Designing a nanobody against leucyl/phenylalanyl-tRNA--protein transferase

The target is leucyl/phenylalanyl-tRNA--protein transferase from the OM43 clade.

Target sequence: MENKILLIKEPSDFNNINFANISEDGLVGISAELNIELILSSYKLGIFPWFNENEPILWWSPNPRQVLFIDKYKPSKSLLKEIKKNKFIFEINKNFSAVIHACKKVQRKQSGTWIDARIIDNYTRLHQIGHAHSFEIYNMEYSLVGGIYGILSKNVFFGESMFHLENNASKVCFYFLCKWLKEQEVKIIDAQVESEHISQWGGELISRDKFMDIILS

Starting nanobody, numbered sequentially along the chain: QVQLQESGGGLVQAGGSLRLSCAASGSSILLIIAGWYRQAPGKQRELVAAISYFGDADYANSVKGRFTISRDNAANTVYLQMNSLKPEDTAVYYCNVGGYRSVRRLTDYWGQGTQVTVSS

A model of the two together, with the target as the first chain:
């Protein structure tokens, strides 16, 4: 049971991953530098970068994986009542930079350092070429009070991070995200690892094998 | 789990040299970032040197030019070459390695420490 961590220098290096031999921690590779070509190639295989400041680039394929099936999403009655109040404005791709920086700020308050300059620079470039998307909630003063960003690839939305500054803003953002993704015929939201919010909203843990069957179908 | 075996400490005269070693064993783990800390009596533990998997090193100002950190990734071993030692380098030196138990669950592993004493 030897775990083999790959040195990833170029996109084709991801093809050398033996998914049967991925260690329990889910780490599959390491890179000295990050670029958009590596990121795009990784998502095609359900692999994503996650690393803190001062760390090299780390590539992950965890087991199990938390996903939300779009067809199974059922918003609560209380959320639907909140939405009917029309206190929030939903926008798509209006201000990606504001969303990712707000996510960084929330992460920093929780002592997280993974949304660093390398992440912001590369995901902003991915947004500029149409792969990364932001979903935004504004209050009636038109201040950004919630948001989600991620990568859209084929039938999967890879949810990267979210934030809220007012009660229910992220939950309302997620509702409109799911509605829009259903219209785009997206099958799942990938949350990568278990989170409390996604669990509460109907996310499920599935095996890596099942996840790979979905994304490669 | 991960076990760290430190060696190379001892007593040395000022101006002398020591080489510390830290070998990691146990469960398979990638030494993503590894380093050496030291703690003198009555002082806080301070970073001496750190090294990334790719060999990028960072040093405390008090040791720059005198200490060299290096690593052997095949042996899961990190070294600290300490030259031109001064009495103020006297401390317990601790190896520290970071490893992940799962995505986003970073765990620090610490050695038991090795005493370095520099006599004038």
């Amino acid at each position: 049971m030897e775990n083999k961590i790959l040195l990833i220098k170029e996109p084709s290096d991801f093809n050398n991953i033996n998914f049967a031999n991925i260690s329990e921690d889910g780490l599959v590779g390491i890179s000295a530098e990050l670029n958009i070509e590596l990121i795009l190639s990784s998502y095609k295989l359900g692999i994503f970068p996650w690393f803190n400041e001062n760390e090299p680039i780390l590539w992950w394929s965890p087991n199990p994986r938390q996903v939300l099936f779009i067809d199974k999403y059922k918003p609560s009655k209380s959320l639907l009542k909140e939405i009917k109040k029309n206190k929030f404005i939903f926008e798509i791709n209006k201000n990606f930079s504001a969303v990712i920086h707000a996510c960084k700020k929330v992460q920093r308050k929780q002592s997280g350092t993974w949304i660093d300059a390398r992440i912001i620079d590369n995901y902003t470039r991915l947004h500029q070429i149409g792969h990364a998307h932001s979903f935004e909630i504004y209050n009636m003063e038109y201040s950004l009070v919630g948001g989600i960003y991620g990568i859209l690839s084929k039938n999967v939305f890879f949810g990267e991070s979210m934030f809220h500054l007012e009660n229910n803003a992220s939950k309302v953002c997620f509702y409109f995200l799911c509605k829009w993704l259903k219209e785009q015929e997206v099958k799942i939201i990938d949350a990568q690892v278990e989170s409390e919010h996604i669990s509460q909203w109907g996310g499920e843990l599935i095996s890596r094998d099942k996840f790979m069957d979905i994304i490669l179908s | 789990q991960v076990q760290l075996q430190e060696s190379g400490g001892g007593l040395v005269q000022a101006g002398g040299s020591l080489r510390l070693s830290c070998a990691a064993s146990g469960s398979s783990i990638l030494l993503i970032i590894a380093g050496w800390y030291r703690q003198a009596p009555g002082k806080q533990r301070e970073l001496v040197a750190a090294i990334s998997y790719f060999g990028d090193a960072d040093y405390a100002n008090s040791v720059k030019g005198r200490f060299t950190i290096s690593r052997d990734n095949a042996a899961n071993t990190v070294y600290l070459q300490m030259n031109s030692l001064k009495p103020e380098d006297t401390a317990v030196y601790y190896c520290n390695v970071g490893g992940y138990r799962s995505v986003r669950r970073l765990t620090d592993y610490w050695g038991q420490g090795t005493q370095v004493t520099v006599s004038s």

Every structure and binding outcome here is computed, not measured.

Step 1. The starting nanobody, our first reference, receives p.Ile32Trp, p.Ile33Ser and p.Arg104Lys. In CDR1, Ile32 rests against target Glu55, Pro56 and Leu58, and Ile33 against Glu55; in CDR3, Arg104 meets target Trp50 and Val193. Predicted affinity is far lower. The variant has no reliable placement on the target. Tryptophan may be too bulky here, though any of the changes could be responsible.

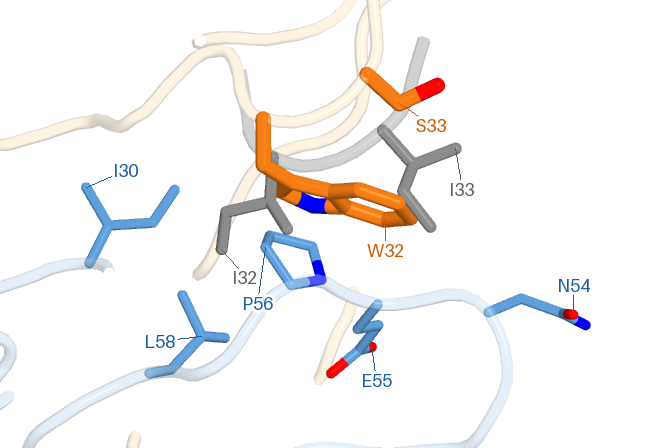
The changes p.Ile32Trp and p.Ile33Ser near target Glu55, Pro56 and Leu58, with old side chains gray, new ones orange and target residues blue. Each close-up shows one of several predicted models, with close polar atoms joined by dashes; the description keeps to bonds found in a majority of the models.

Step 2. This step combines p.Ser28Lys, p.Phe54Asn and p.Arg104Ser. Ser28 in CDR1 grazes target Asn3, Phe54 in CDR2 nestles among target Leu7, Ile30, Ser31, Ala32 and Pro56, and Arg104 meets target Trp50 and Val193. The set is expected to hurt badly. No dependable complex emerges, perhaps because a small, polar asparagine cannot cover the largely nonpolar patch under the ring.

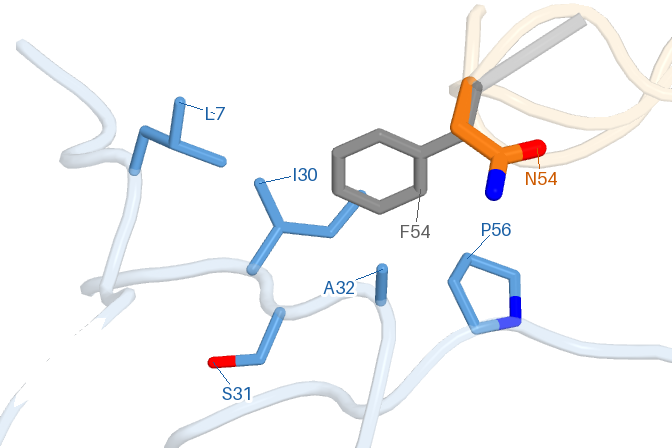
The p.Phe54Asn change, overlaid on the reference pose, among target Leu7, Ile30, Ala32 and Pro56.

Step 3. Here p.Phe54Asn is paired with p.Ser102Gly. Phe54 covers the patch around target Leu7 and Ile30, while Ser102 in CDR3 only brushes target Asp25 and Trp60. The calculation strongly disfavors the pair. The binding mode is again uncertain. Suspicion falls on the lost ring, shared with step 2, although neither step isolates it.

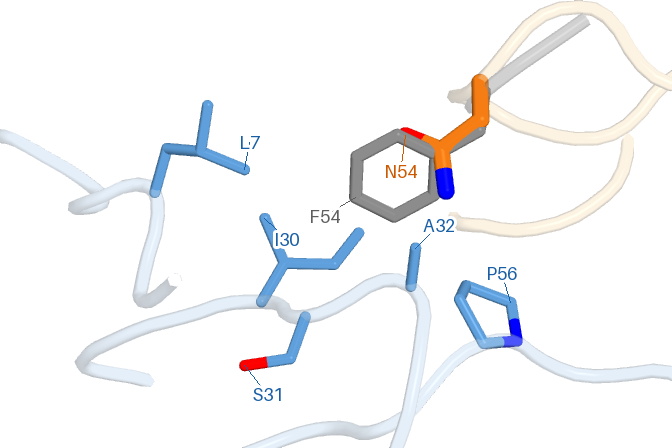
Target Leu7, Ile30, Ser31, Ala32 and Pro56 around p.Phe54Asn, superimposed on the reference pose.

Step 4. On its own, p.Ile33Arg replaces the CDR1 isoleucine that leans on target Glu55. The change is expected to help, and this design becomes the reference. A salt bridge to Glu55 would be a natural guess, but Arg33 makes no persistent target contact. Instead, binder Leu30 gains contact with target Ile30. The benefit may come indirectly, from how the loop settles.

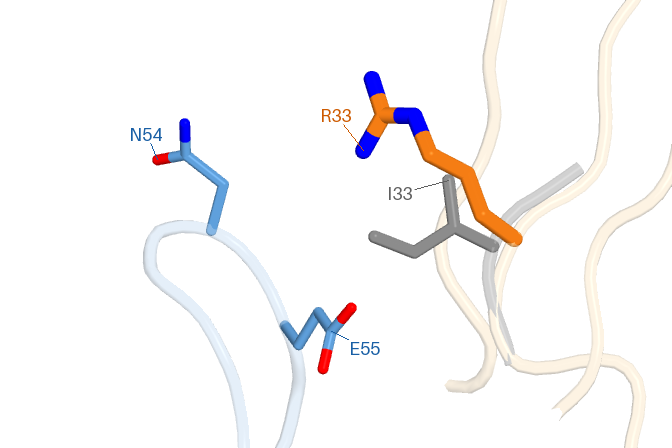
The p.Ile33Arg change beside target Asn54 and Glu55.

Step 5. The change p.Ser102Thr adds a methyl group to the serine that skims target Asp25 and Trp60. The predicted effect is strongly negative. No trustworthy pose results, and such light contacts do not explain so large a loss. Possibly this part of CDR3 cannot accommodate a side chain that branches next to the backbone.

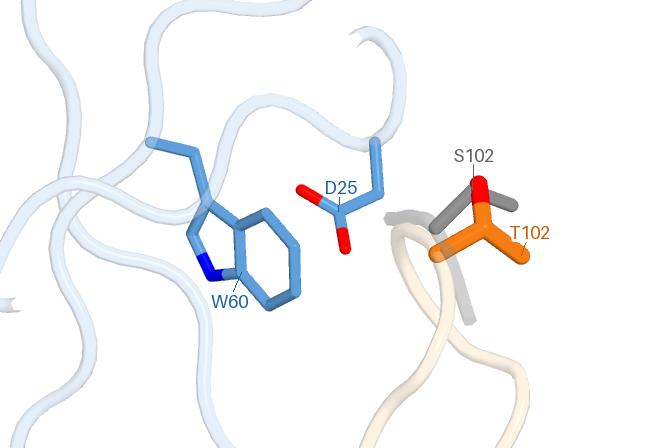
The p.Ser102Thr change near target Asp25 and Trp60.

Step 6. Three aromatic residues change through p.Tyr53Met, p.Phe54Arg and p.Tyr100Phe. Tyr53 in CDR2 touches target Ile30, part of the patch beneath Phe54. Tyr100 in CDR3 lies against target Trp50, Glu55, Leu58 and Trp60, and hydrogen bonds to target Asn52 and Glu55. The combination is predicted to be very harmful. Its contacts cannot be assigned with confidence. Removing the Tyr100 hydroxyl and putting a charge on a nonpolar patch are both plausible costs.

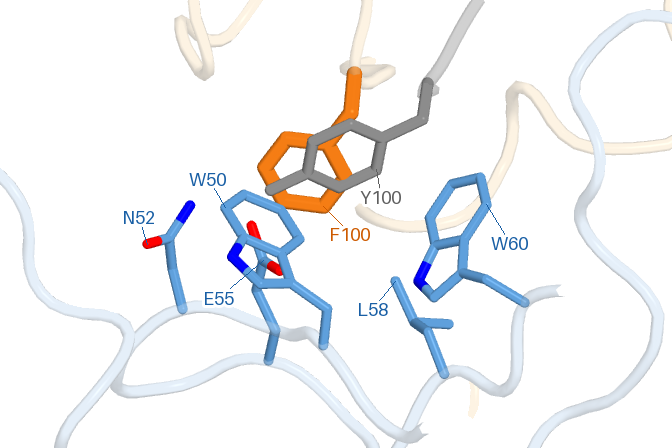
The p.Tyr100Phe change, overlaid on the reference pose, with target Trp50, Asn52, Glu55 and Trp60.

Step 7. A single change, p.Phe54Ile, replaces the ring that spans target Leu7, Ile30, Ser31, Ala32 and Pro56. Predicted affinity is lower, so phenylalanine stays. Ile54 reaches only target Ala32, and binder Ile32 loses its contact with target Glu55. Hydrophobicity alone seems insufficient: this patch probably needs the reach and flat face of the ring.

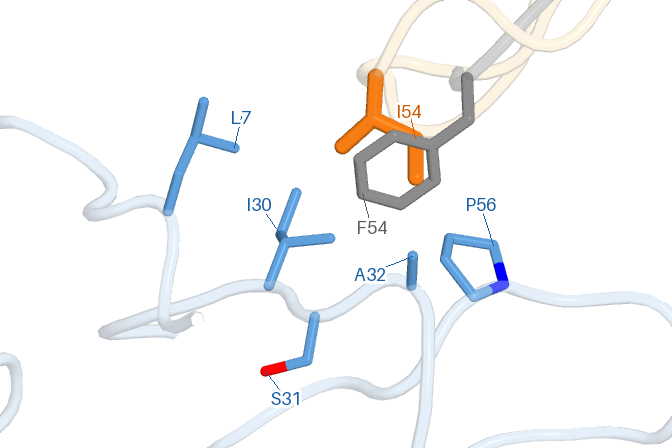
The p.Phe54Ile change among target Leu7, Ile30, Ser31, Ala32 and Pro56.

Step 8. With p.Tyr100Arg, arginine replaces the tyrosine that lies against target Trp50, Leu58 and Trp60 and hydrogen bonds to target Asn52 and Glu55. The change is heavily disfavored by the calculation. No convincing complex forms. Arginine could in principle pair with the glutamate, but it probably cannot reproduce a rigid ring with a well-placed polar tip.

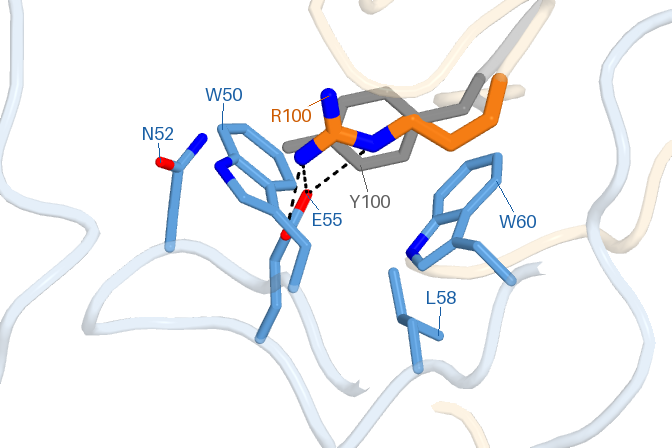
Target Trp50, Asn52, Glu55, Leu58 and Trp60 around p.Tyr100Arg.

Step 9. CDR1 receives p.Ile32Leu and p.Arg33Asn. In the reference, Ile32 touches target Glu55 and Leu58, while Arg33 has no stable partner on the target. Predicted affinity is much lower. The nanobody's placement becomes unclear, and the contacts offer little explanation. Altered branching at position 32 or a shift in loop shape could be involved.

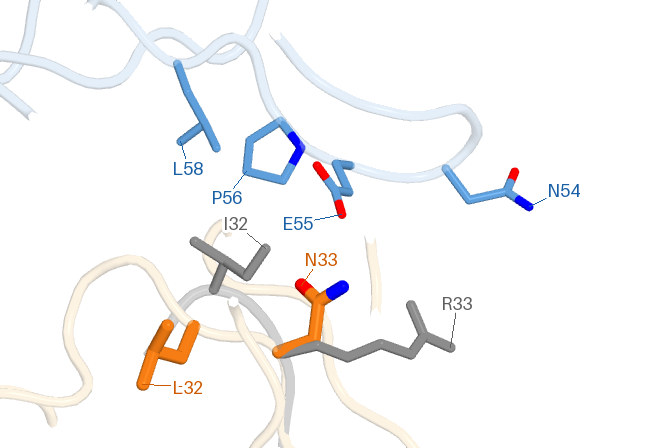
The changes p.Ile32Leu and p.Arg33Asn, superimposed on the reference pose, near target Glu55, Pro56 and Leu58.

Step 10. This step joins p.Phe54Thr with p.Val103Met. Phe54 occupies its usual patch, and Val103 in CDR3 sits in a hydrophobic pocket of target Phe48, Trp50, Trp60, Pro62 and Val193. The pair is expected to hurt greatly. No pose can be trusted. Threonine may underfill the first site, while the longer methionine may crowd the second.

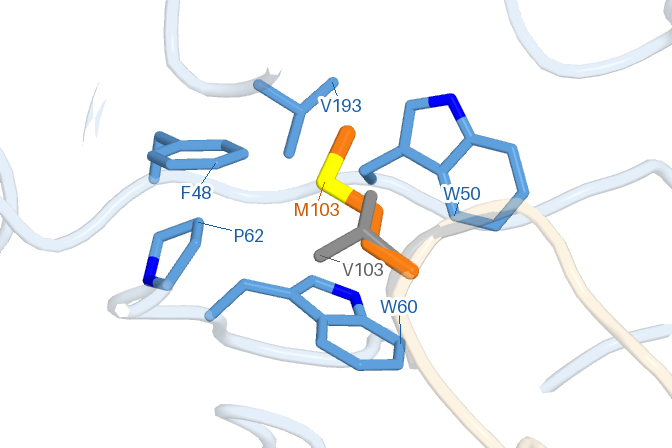
The p.Val103Met change among target Phe48, Trp50, Trp60, Pro62 and Val193.

Step 11. The changes are p.Ile32Val, p.Tyr53Asp and p.Arg104Phe. Ile32 contacts target Glu55 and Leu58, Tyr53 contacts target Ile30, and Arg104 contacts target Trp50 and Val193. The predicted effect is negative and large. There is no credible bound arrangement to inspect. A charged aspartate beside target Ile30 looks unfavorable, but its effect cannot be separated from the others.

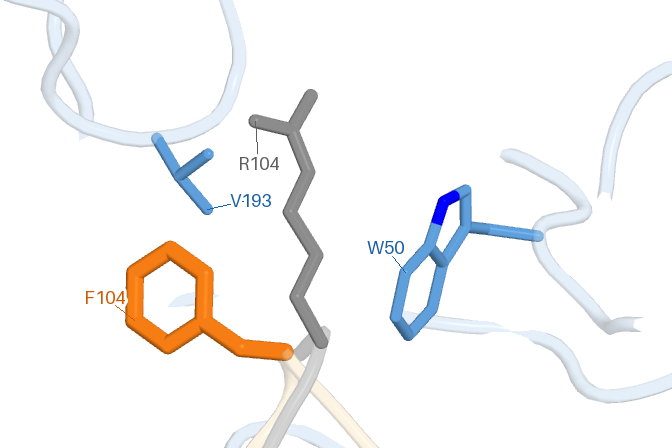
The p.Arg104Phe change beside target Trp50 and Val193.

Step 12. Here p.Ile32Trp, p.Phe54Arg and p.Val103Ile come together. The old residues touch, respectively, target Glu55 and Leu58, the patch around target Leu7, and the pocket around target Phe48. The calculation strongly disfavors the set. It yields no reliable pose, as with the earlier variants carrying Trp32 or Arg54, so excess bulk or misplaced charge may be to blame.

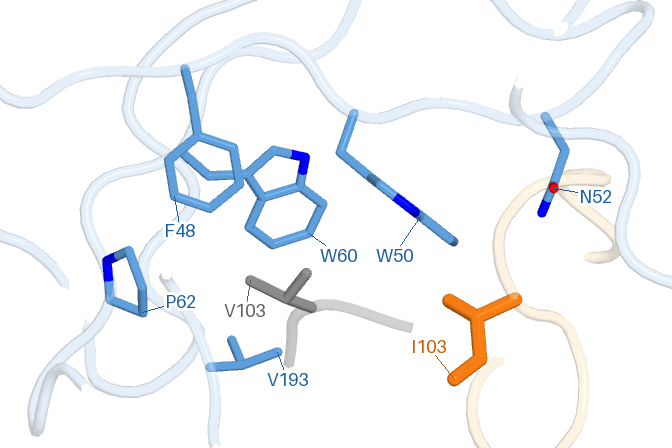
The p.Val103Ile change, overlaid on the reference pose, with target Phe48, Trp50, Trp60 and Val193.

Step 13. Now p.Ser52Gly accompanies p.Val103Ile. Ser52 in CDR2 has no lasting target contact, while Val103 touches target Phe48, Trp50, Trp60, Pro62 and Val193. Predicted affinity is higher, and both changes join Arg33 in the reference. Gly52 still has no steady partner, and Ile103 keeps the pocket contacts except Pro62. Isoleucine may fill the space better, or glycine may let CDR2 relax. Either way, the loss in step 12 probably owes more to its other changes.

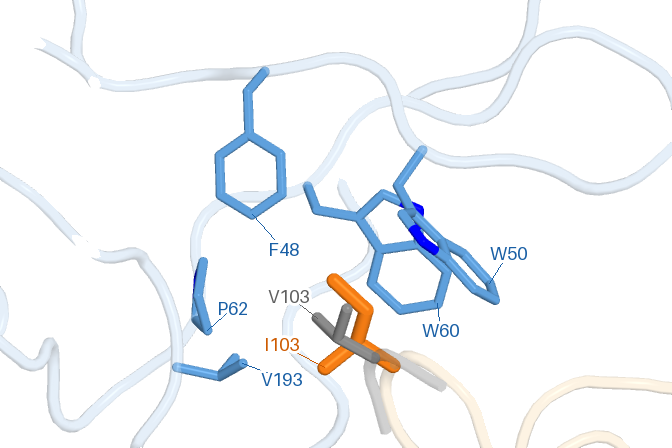
Target Phe48, Trp50, Trp60, Pro62 and Val193 around p.Val103Ile.

Step 14. This step pairs p.Phe54Asp with p.Ile103Leu. Phe54 still covers the patch around target Leu7 and Ile30, and Ile103 meets target Phe48, Trp50, Trp60 and Val193. The pair is predicted to be severely harmful. The binding mode is unresolved. Burying aspartate on a nonpolar surface is likely costly, and leucine's different branching may add to the problem.

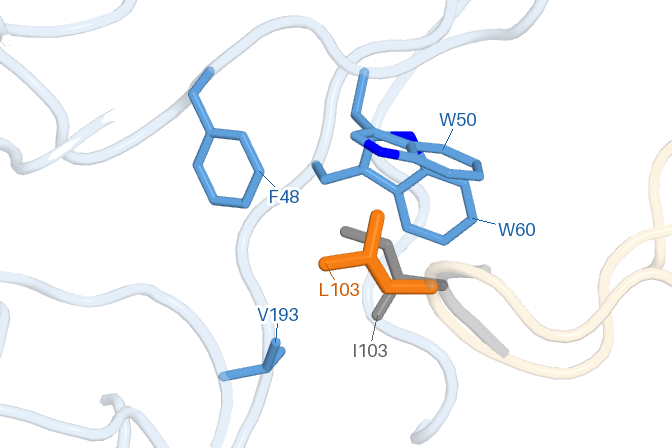
The p.Ile103Leu change among target Phe48, Trp50, Trp60 and Val193.

Step 15. The reference receives p.Ala57Thr, p.Gly98Ala and p.Ser102Gly. Neither Ala57 in CDR2 nor Gly98 in CDR3 consistently touches the target, and Ser102 grazes target Asp25 and Trp60. The set is favored by the calculation and carried forward. Thr57 and Ala98 remain without steady contacts, and Gly102 only brushes the same neighbors, so these contacts do not explain the gain. Loop shape may be responsible. Glycine's acceptance here also points to p.Phe54Asn as the likelier problem in step 3.

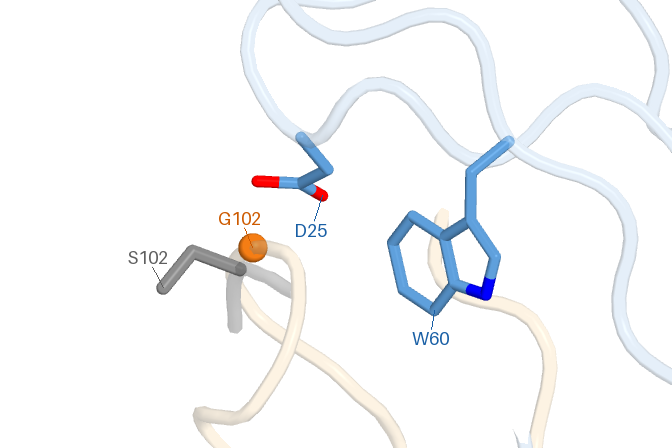
The p.Ser102Gly change near target Asp25 and Trp60.

The best design overall comes from step 15, with predicted affinity far higher than at the start. It carries p.Ile33Arg, p.Ser52Gly, p.Ala57Thr, p.Gly98Ala, p.Ser102Gly and p.Val103Ile.

Final sequence: QVQLQESGGGLVQAGGSLRLSCAASGSSILLIRAGWYRQAPGKQRELVAAIGYFGDTDYANSVKGRFTISRDNAANTVYLQMNSLKPEDTAVYYCNVAGYRGIRRLTDYWGQGTQVTVSS

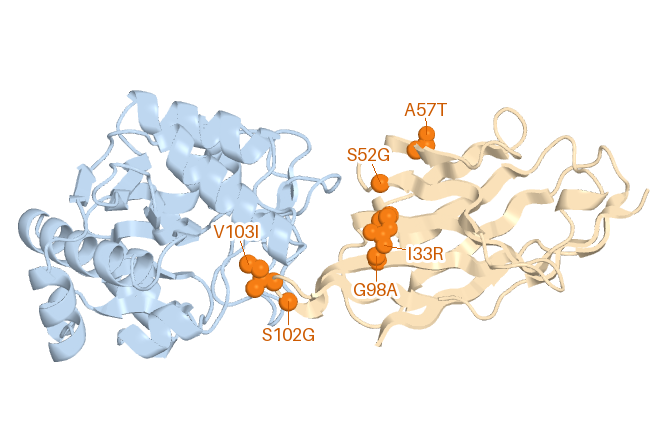
The final complex, with the target pale blue, the binder pale orange and side chains that differ from the start as orange spheres.

What does this target want from a binder? The predictions favor two aromatic anchors and a branched hydrophobic one. Phe54 covers target Leu7, Ile30, Ser31, Ala32 and Pro56. Tyr100 lays its ring against target Trp50, Leu58 and Trp60 while hydrogen bonding to target Asn52 and Glu55. Isoleucine or valine at position 103 fits among target Phe48, Trp50, Trp60 and Val193.

Around these anchors, the final model favors nonpolar packing: binder Leu30 on target Ile5, Leu27 and Ile30, binder Ile32 on target Glu55, Pro56 and Leu58, and binder Tyr53 on target Ile30. Binder Arg104 rests on target Trp50, and binder Arg101 forms a salt bridge with target Asp25.

The calculations argue against isoleucine at binder position 54, arginine at 100 and threonine at 102, each tested alone. They also disfavor every combination that puts a polar or charged residue at 54, or alters Ile32, Tyr53 or Arg104, though individual blame there is uncertain. The predicted gains come from designs that keep the aromatic anchors and mostly adjust loop residues with little direct contact.